Interviewer: The target is a DUF4160 domain-containing protein from an Alphaproteobacteria bacterium.

Target sequence: MRTKNATGPADHRVSRGPGRAGLGAEGQAGFEMANLRPERTGLPFVVFISQKGGARHDVRVKVARAPKVRPAEMVTVALRPSVRVVRGRLDPRDLDLLRHWLEINEQVIVDYWNGDIEYTEDALSALRQIEH

Starting minibinder sequence: QLEPGEELLARMIDSEGRVYIWTRNEQGRVRMRVFDPQGKQILELPIDLPEPDADTAQETYAHAMSILENQ

A model of the two together, with the target as the first chain:
């Protein structure tokens, strides 16, 4: 009987959702993000993923040198419509590795960005390493 | 681990289980604190930017990580 998105489980969510009551749990706790070091991904650099927060663009990740992250050297990479560097520089071999990792994990990263995965630990547990 | 009157703006978790909390107090001052997996505070940084977004928070997070790694 309610209309549109007013209905789901956690019902009235939406978004406004109430599980985000007002700002919701994520809103009350702010938005979340995490980093992933090489031992979690199989990549030779650190990857940062996040929820969207206030961003006005589609999903992006950032990468940085391992083991020591230097903020001035972070590279921003968009996932859609294709994996591409939007800020910074990443040599072609590293970009190819990152593209592979992003492709096998795209759904998890997008769902986390969109808030469709409620807990960061669940997103991290769902991410897969590249193998080789 | 918020203090009374603090508002949580963002929370970040790294691969080693550290938790990074970006908060604003009642006077409007913003800081980031970092806790180890046992809950011990291991870093505190004042933050001049009052509102995090996905881009600025990640850069501040990377900065805090860099400080911890140089210790």
């Amino acid at each position: 009987m309610r209309t549109k998105n007013a209905t789901g489980p956690a019902d009235h969510r939406v978004s406004r959702g109430p599980g985000r009551a007002g700002l919701g749990a994520e809103g009350q706790a702010g938005f979340e993000m995490a980093n992933l070091r090489p031992e979690r991904t199989g990549l030779p650099f650190v990857v940062f993923i996040s929820q969207k927060g206030g961003a006005r663009h589609d999903v992006r990740v950032k990468v940085a040198r391992a083991p020591k992250v230097r903020p001035a050297e972070m590279v921003t990479v968009a996932l859609r419509p294709s994996v591409r560097v939007v800020r910074g520089r990443l040599d072609p071999r590293d970009l190819d590795l990152l593209r592979h990792w992003l492709e096998i994990n795209e759904q998890v990263i997008v769902d986390y960005w969109n808030g469709d995965i409620e807990y960061t630990e669940d997103a991290l547990s769902a991410l897969r390493q590249i193998e080789h | 681990q918020l203090e009374p009157g603090e508002e949580l703006l963002a929370r970040m978790i790294d691969s080693e289980g550290r938790v990074y909390i970006w908060t604003r107090n009642e006077q409007g001052r913003v800081r980031m604190r970092v806790f180890d997996p046992q809950g011990k505070q291991i870093l505190e940084l004042p933050i001049d930017l009052p509102e995090p977004d996905a881009d600025t928070a990640q850069e501040t997070y990377a900065h805090a990580m860099s400080i911890l790694e140089n210790q």

Designer: The structures are computed, not measured, so every effect on binding is a prediction.

Interviewer: What does I13M/D53E do to the binder?

Designer: It is predicted to be tolerated, with no gain. The model finds no reliable placement on the target with or without these strand and loop swaps, so there are no contacts to interpret. The starting design remains the parent sequence.

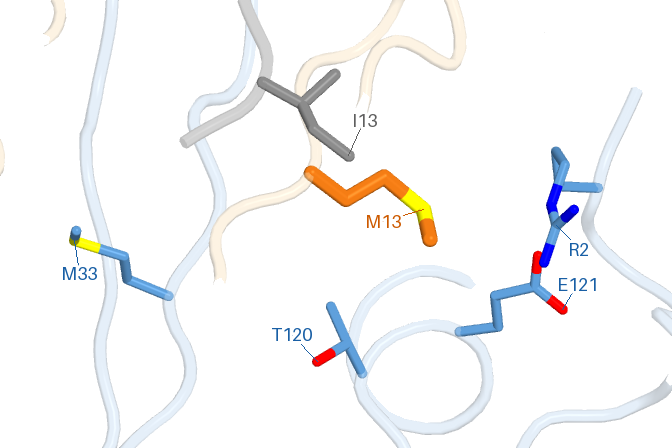
The I13M swap is shown near target M33, T120 and E121, with the old side chain gray, the new one orange and target residues blue. Only one of the repeated predictions is pictured each time, with dashes for its possible hydrogen bonds; only those that persist from model to model count as bonds in the text.

Interviewer: And P52F, in a binder loop?

Designer: The design is about as likely to bind as before, by the model. The new phenylalanine rests against target F31, a reasonable pairing of aromatic rings, but that brings no clear benefit and the swap is dropped.

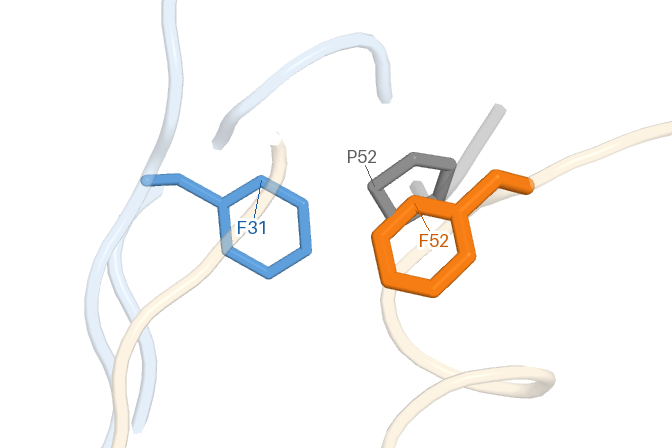
P52F is shown with target F31.

Interviewer: What about A54P/M65Q?

Designer: That is predicted to boost binding, and it becomes the parent sequence. Where there was no dependable pose, P54 now nestles against target F31, K52 and A55. Q65, in the binder's helix, makes no consistent contact. Proline may stiffen the loop in a useful shape, but the swaps arrive together, so neither can take the credit.

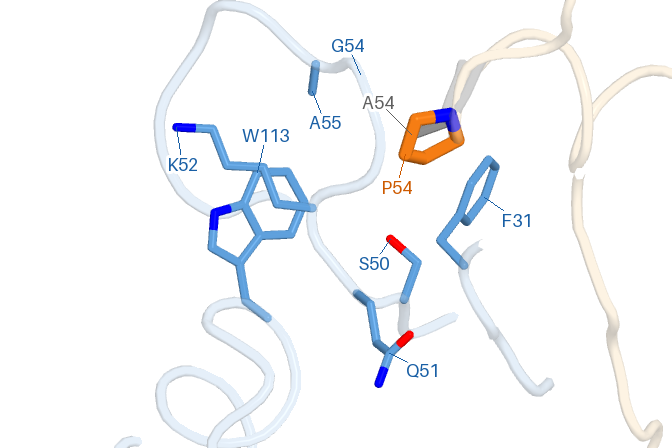
A54P is shown among target residues including F31, K52 and A55.

Interviewer: How does I13L fare, in the binder's first strand?

Designer: It is predicted to be advantageous and is carried forward. Isoleucine makes backbone hydrogen bonds with target M33 and N35 and touches T120, while leucine keeps only the M33 bond in this comparison. Elsewhere, binder P52 gains a backbone bond to target G54, and binder D55 bonds to target H57. The benefit may come from how the whole binder settles, since the local contacts don't explain it.

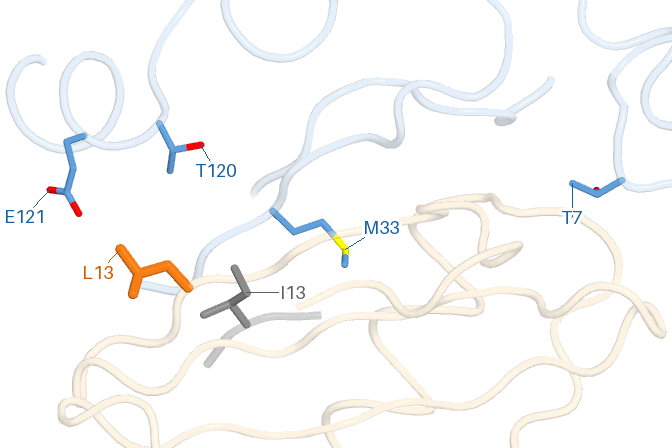
I13L is shown with target M33, T120 and E121.

Interviewer: What happens with the loop swaps S15I/D55E?

Designer: They are predicted to diminish binding, so the parent sequence stays. Isoleucine adds contact with target R40 but lacks the hydroxyl that lets serine hydrogen-bond to N35. The longer E55 keeps a salt bridge to target R60 while losing the one to K62 and the bond to H57. Either loss of polar pairing could be responsible.

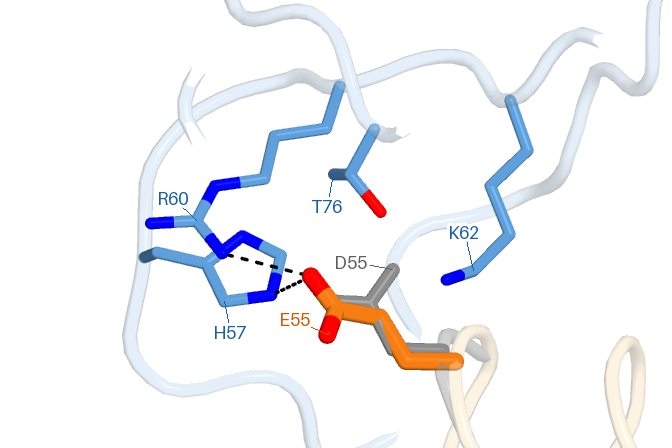
D55E is shown with target H57, R60 and K62.

Interviewer: And E16D, in the loop after the first strand?

Designer: The design is more likely to bind, by the model, and becomes the parent sequence. Glutamate only grazes target R37, and the shorter aspartate has no stable partner at this stage. Binder M12 even loses its packing on target A34 and F48, so the contacts leave the gain unexplained.

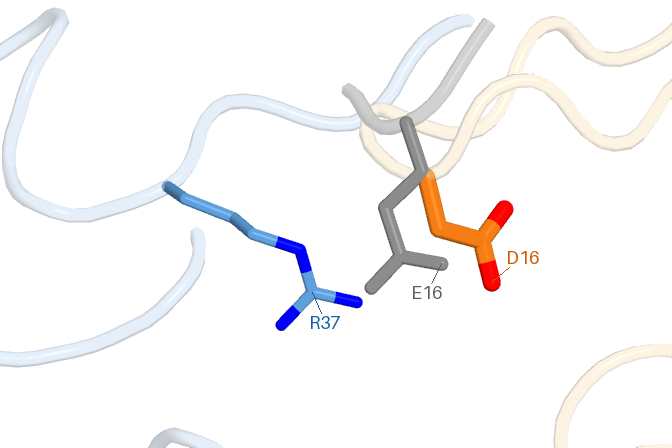
E16D is shown with target R37.

Interviewer: What comes of M12E/Y61L?

Designer: The pair is predicted to be damaging and is set aside. On the strand, E12 still touches target M33 and adds A34 and hydrogen bonds to N35. On the helix, leucine keeps tyrosine's contact with target F48 but loses V69 and the bond to N35. Binder L13 also loses its backbone bond to N35. A charge beside greasy M33 may be costly, as may the missing ring.

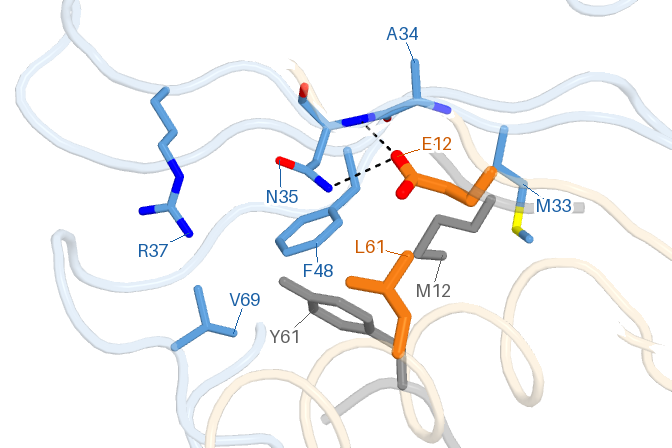
M12E/Y61L is shown with target M33, A34, N35, F48 and V69.

Interviewer: How about L8T/L9H, early in the first strand?

Designer: That design is far less likely to bind, by the model, and is dropped. T8 loses leucine's light touch on target A29 and G30. H9 preserves the backbone bond to target F31, yet the binder shifts. Replacing both leucines with polar residues may disturb how the strand sits, though the contacts say little about so large a loss.

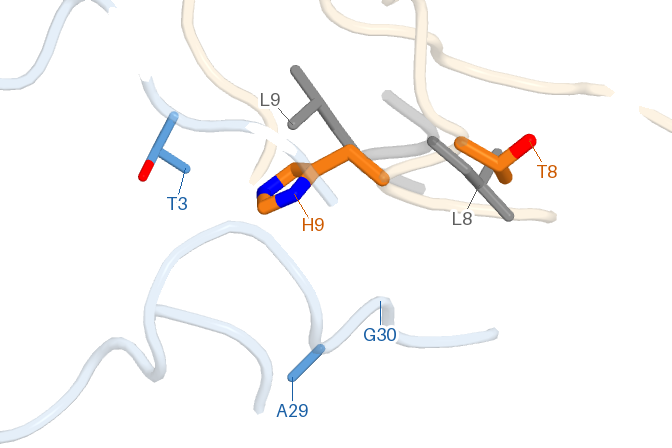
L8T/L9H is shown with target T3, A29 and G30.

Interviewer: What does L13Y/A62M give?

Designer: It is predicted to diminish binding sharply, and the parent sequence holds. Y13 keeps the backbone bonds to target M33 and N35 and reaches T120 and E121. On the helix, M62 trades alanine's contact with target P71 for F48 and M74. The binder moves, and its P54 leaves target F31 and S50. The larger side chains may win contacts at the expense of the overall fit.

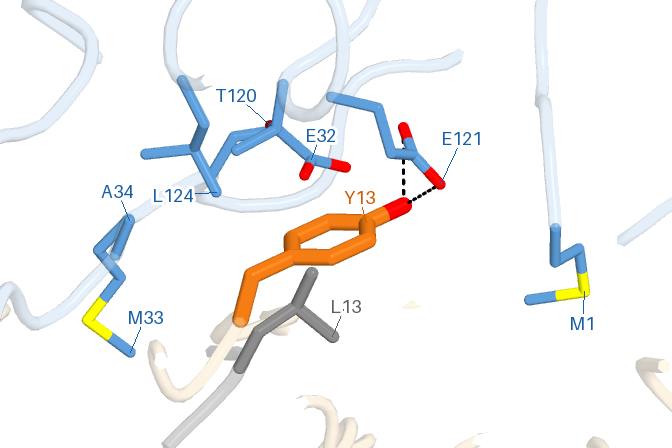
L13Y is shown with target residues including M33, T120 and E121.

Interviewer: And A10V/P52Y?

Designer: This is predicted to be severely damaging, so neither is kept. Valine adds target M33 to alanine's contact with F31, while tyrosine loses proline's faint touch on F31. Binder W22 parts from target M33, and binder D55 from target H57. Crowding around F31 is plausible, but the swap responsible is unclear, especially as phenylalanine at 52 is tolerated in the starting design.

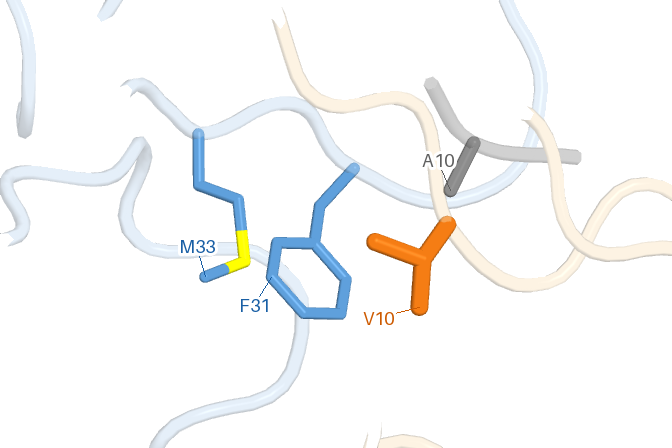
A10V is shown with target F31 and M33.

Interviewer: What about E69M, near the end of the binder's helix?

Designer: It is predicted to be tolerated, without displacing the parent sequence. Glutamate forms salt bridges with target K68 and R70, whereas methionine only leans on K68. Those bridges seem to add little, perhaps because water competes for the charges.

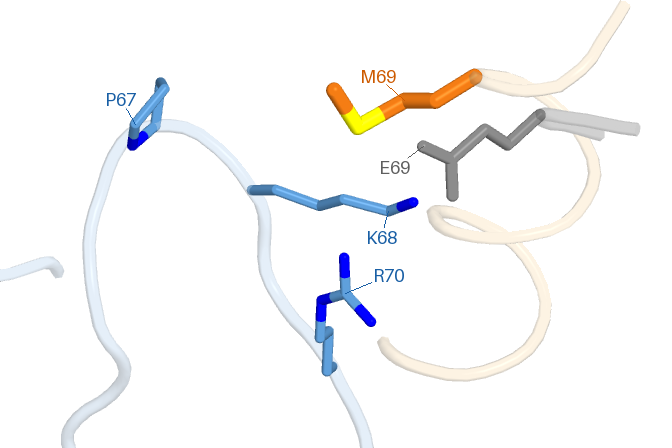
E69M is shown with target P67, K68 and R70.

Interviewer: How does L13M/Q58N turn out?

Designer: The model makes it much less likely to bind, and it is discarded. M13 retains the backbone bonds to target M33 and N35. On the helix, glutamine lies against target M33, F48 and K62, but the shorter asparagine touches only M74, and the pose changes. Lost reach at 58 is a reasonable suspect, though M13 could contribute.

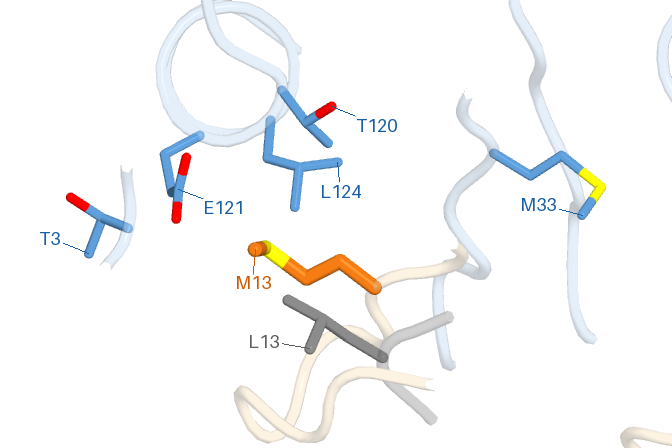
L13M is shown with target M33, T120, E121 and L124.

Interviewer: What does A62M do alone?

Designer: It is predicted to diminish binding and is not kept. Methionine contacts target F48 and V69 instead of P71, and the binder shifts. Its S15 loses target R37 and its P54 loses S50 and K52, although R11 gains a salt bridge to target E121. I infer that a small residue here lets the helix sit properly.

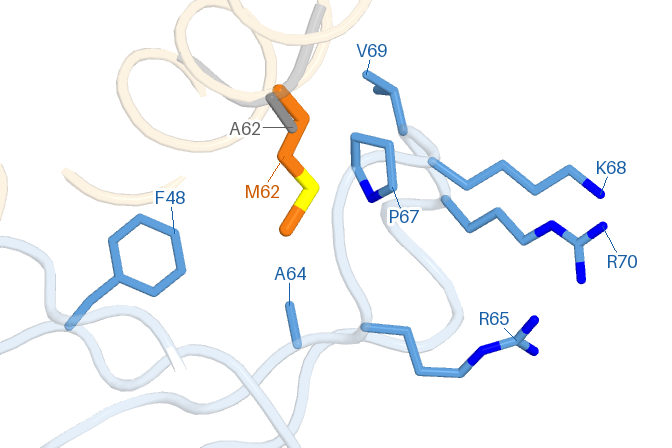
A62M is shown near target F48 and V69, with the old binder laid onto the new pose.

Interviewer: And A62W?

Designer: Tryptophan is predicted to be very damaging, so alanine stays. It touches target P71 and V69 and hydrogen-bonds to the V69 backbone. However, binder P54 loses target K52, D55 loses H57, and E59 loses a salt bridge to R87. As with methionine, bulk here seems to cost contacts elsewhere.

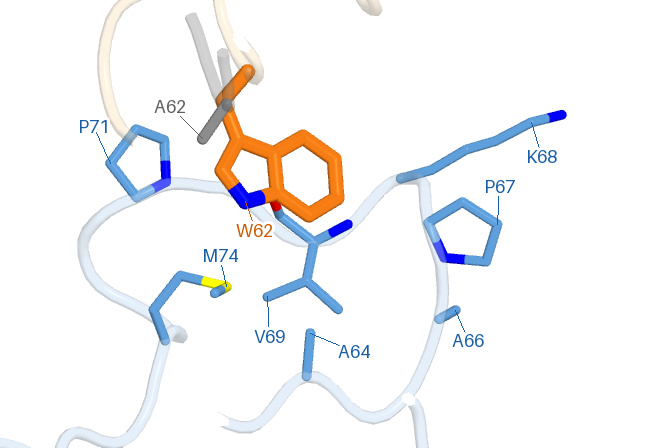
A62W is shown among target residues including V69, P71 and M74.

Interviewer: What happens with E69T?

Designer: Predicted binding is essentially unchanged, and so is the parent sequence. Threonine touches target K68 without glutamate's salt bridges to K68 and R70, which again suggests that those bridges are dispensable.

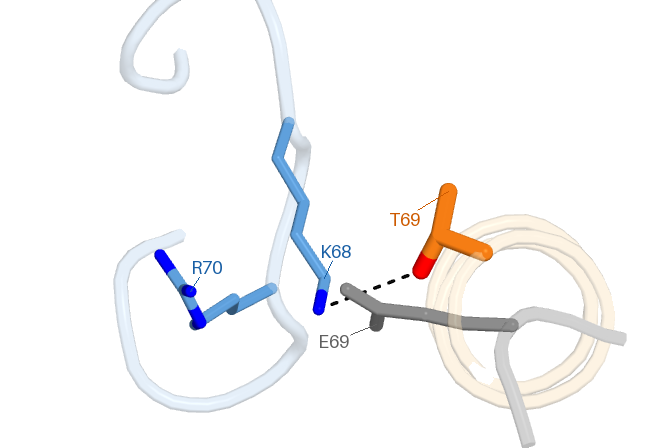
E69T is shown with target K68 and R70.

Interviewer: And L13Y by itself?

Designer: It is less likely to bind, by the model, so leucine stays. Tyrosine keeps the backbone bonds and adds contact with target H12, T120 and E121. But the binder shifts, separating its S15 from target R37, W22 from M33 and P54 from F31. The ring may be too large here. L13Y and A62M each hurt alone, consistent with their heavier predicted loss together.

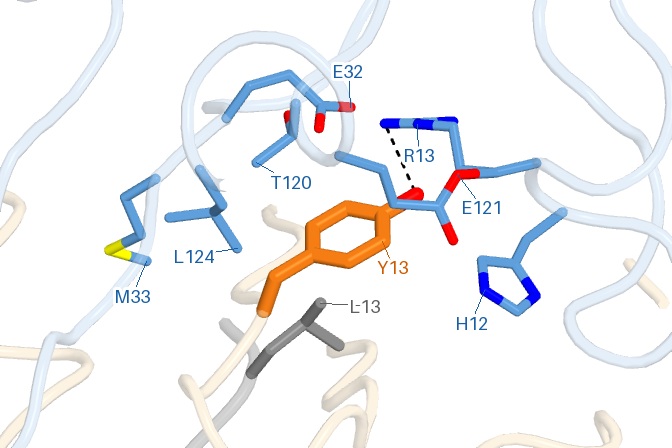
L13Y is shown with target residues including H12, M33, T120 and E121.

Interviewer: What does M32V/E69D do?

Designer: It is predicted to boost binding and becomes the parent sequence. Position 32, in the binder's third strand, has no lasting target contact with either residue. D69 gives up target K68 and R70 for a salt bridge with R37. In the shifted pose, binder M12 gains target A34 and F48, and L13 gains E121. The new bridge may help, but valine could also act through the binder's fold, and the two effects can't be separated.

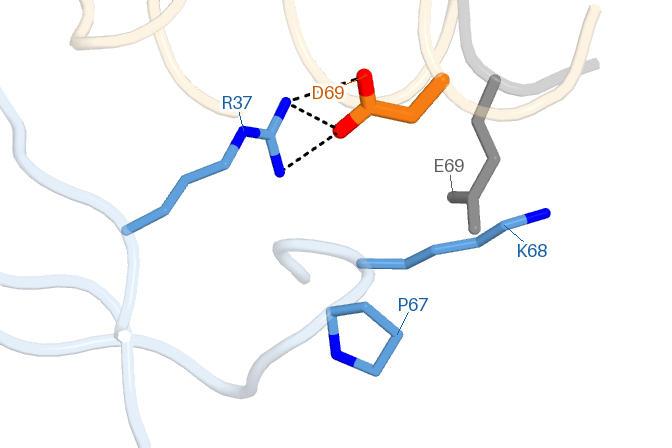
E69D is shown with target R37, P67 and K68, with the old binder laid onto the new pose.

Interviewer: How does the loop swap D53E fare by itself?

Designer: It is predicted to diminish binding greatly and is rejected. Both residues merely brush target F31. Binder M12 loses target N35, L13 loses T120 and P54 loses G53, while S15 and D55 gain contacts. Aspartate may support the loop's shape, but the contacts don't account for the size of the drop. The earlier tolerance of I13M/D53E says little, since that design has no reliable pose to lose.

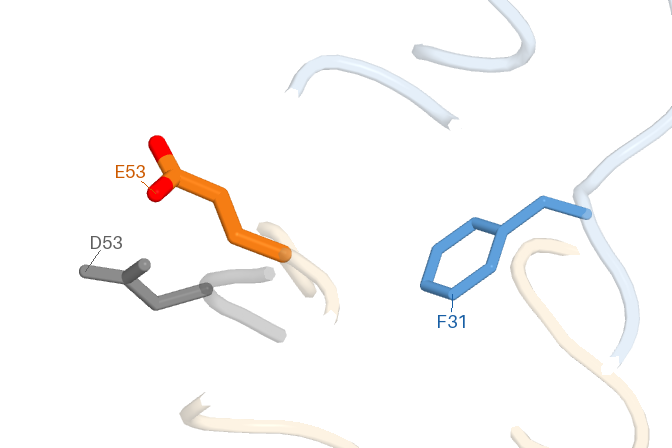
D53E is shown with target F31.

Interviewer: Which design is best overall?

Designer: The one carrying I13L/E16D/M32V/A54P/M65Q/E69D. By the model, it is far more likely to bind than the start, and its interface is predicted with confidence.

Final sequence: QLEPGEELLARMLDSDGRVYIWTRNEQGRVRVRVFDPQGKQILELPIDLPEPDPDTAQETYAHAQSILDNQ

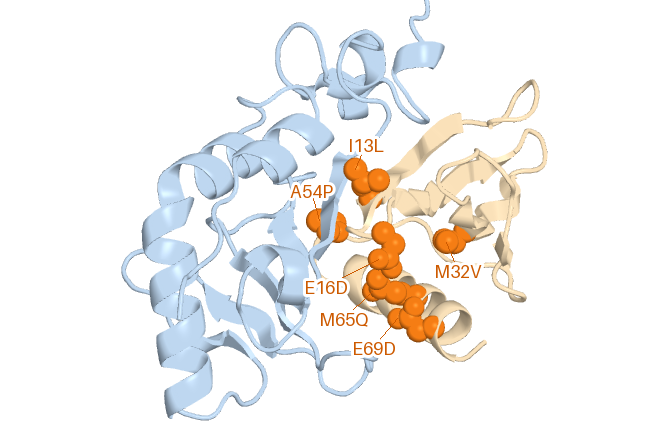
The whole final complex is shown with the target pale blue, the binder pale orange and the side chains that differ from the start as orange spheres.

Interviewer: What does this target want from a binder?

Designer: The predictions favor a strand that pairs backbone to backbone with target F31, M33 and N35, through binder positions 9, 11, 13 and 15. Along it, methionine at 12 covers target M33 and F48, leucine at 13 fits against T120, E121 and L124, and arginine at 11 pairs with E32.

In the binder's loop, they favor proline at 54 against target F31, flanked by aspartates at 53 and 55. The helix offers Q58 and Y61 to target M33, a small alanine at 62 to V69 and P71, and Q65 to N35. Aspartates at 16 and 69 both end up paired with target R37. Several of these preferences rest on paired swaps or on the final pose alone.

The clearest things to avoid are bulk at 62, tyrosine at 13 and glutamate at 53, with polar replacements for both L8 and L9 also disfavored. Extra contact at one position is no predicted gain if it unseats the rest of the binder.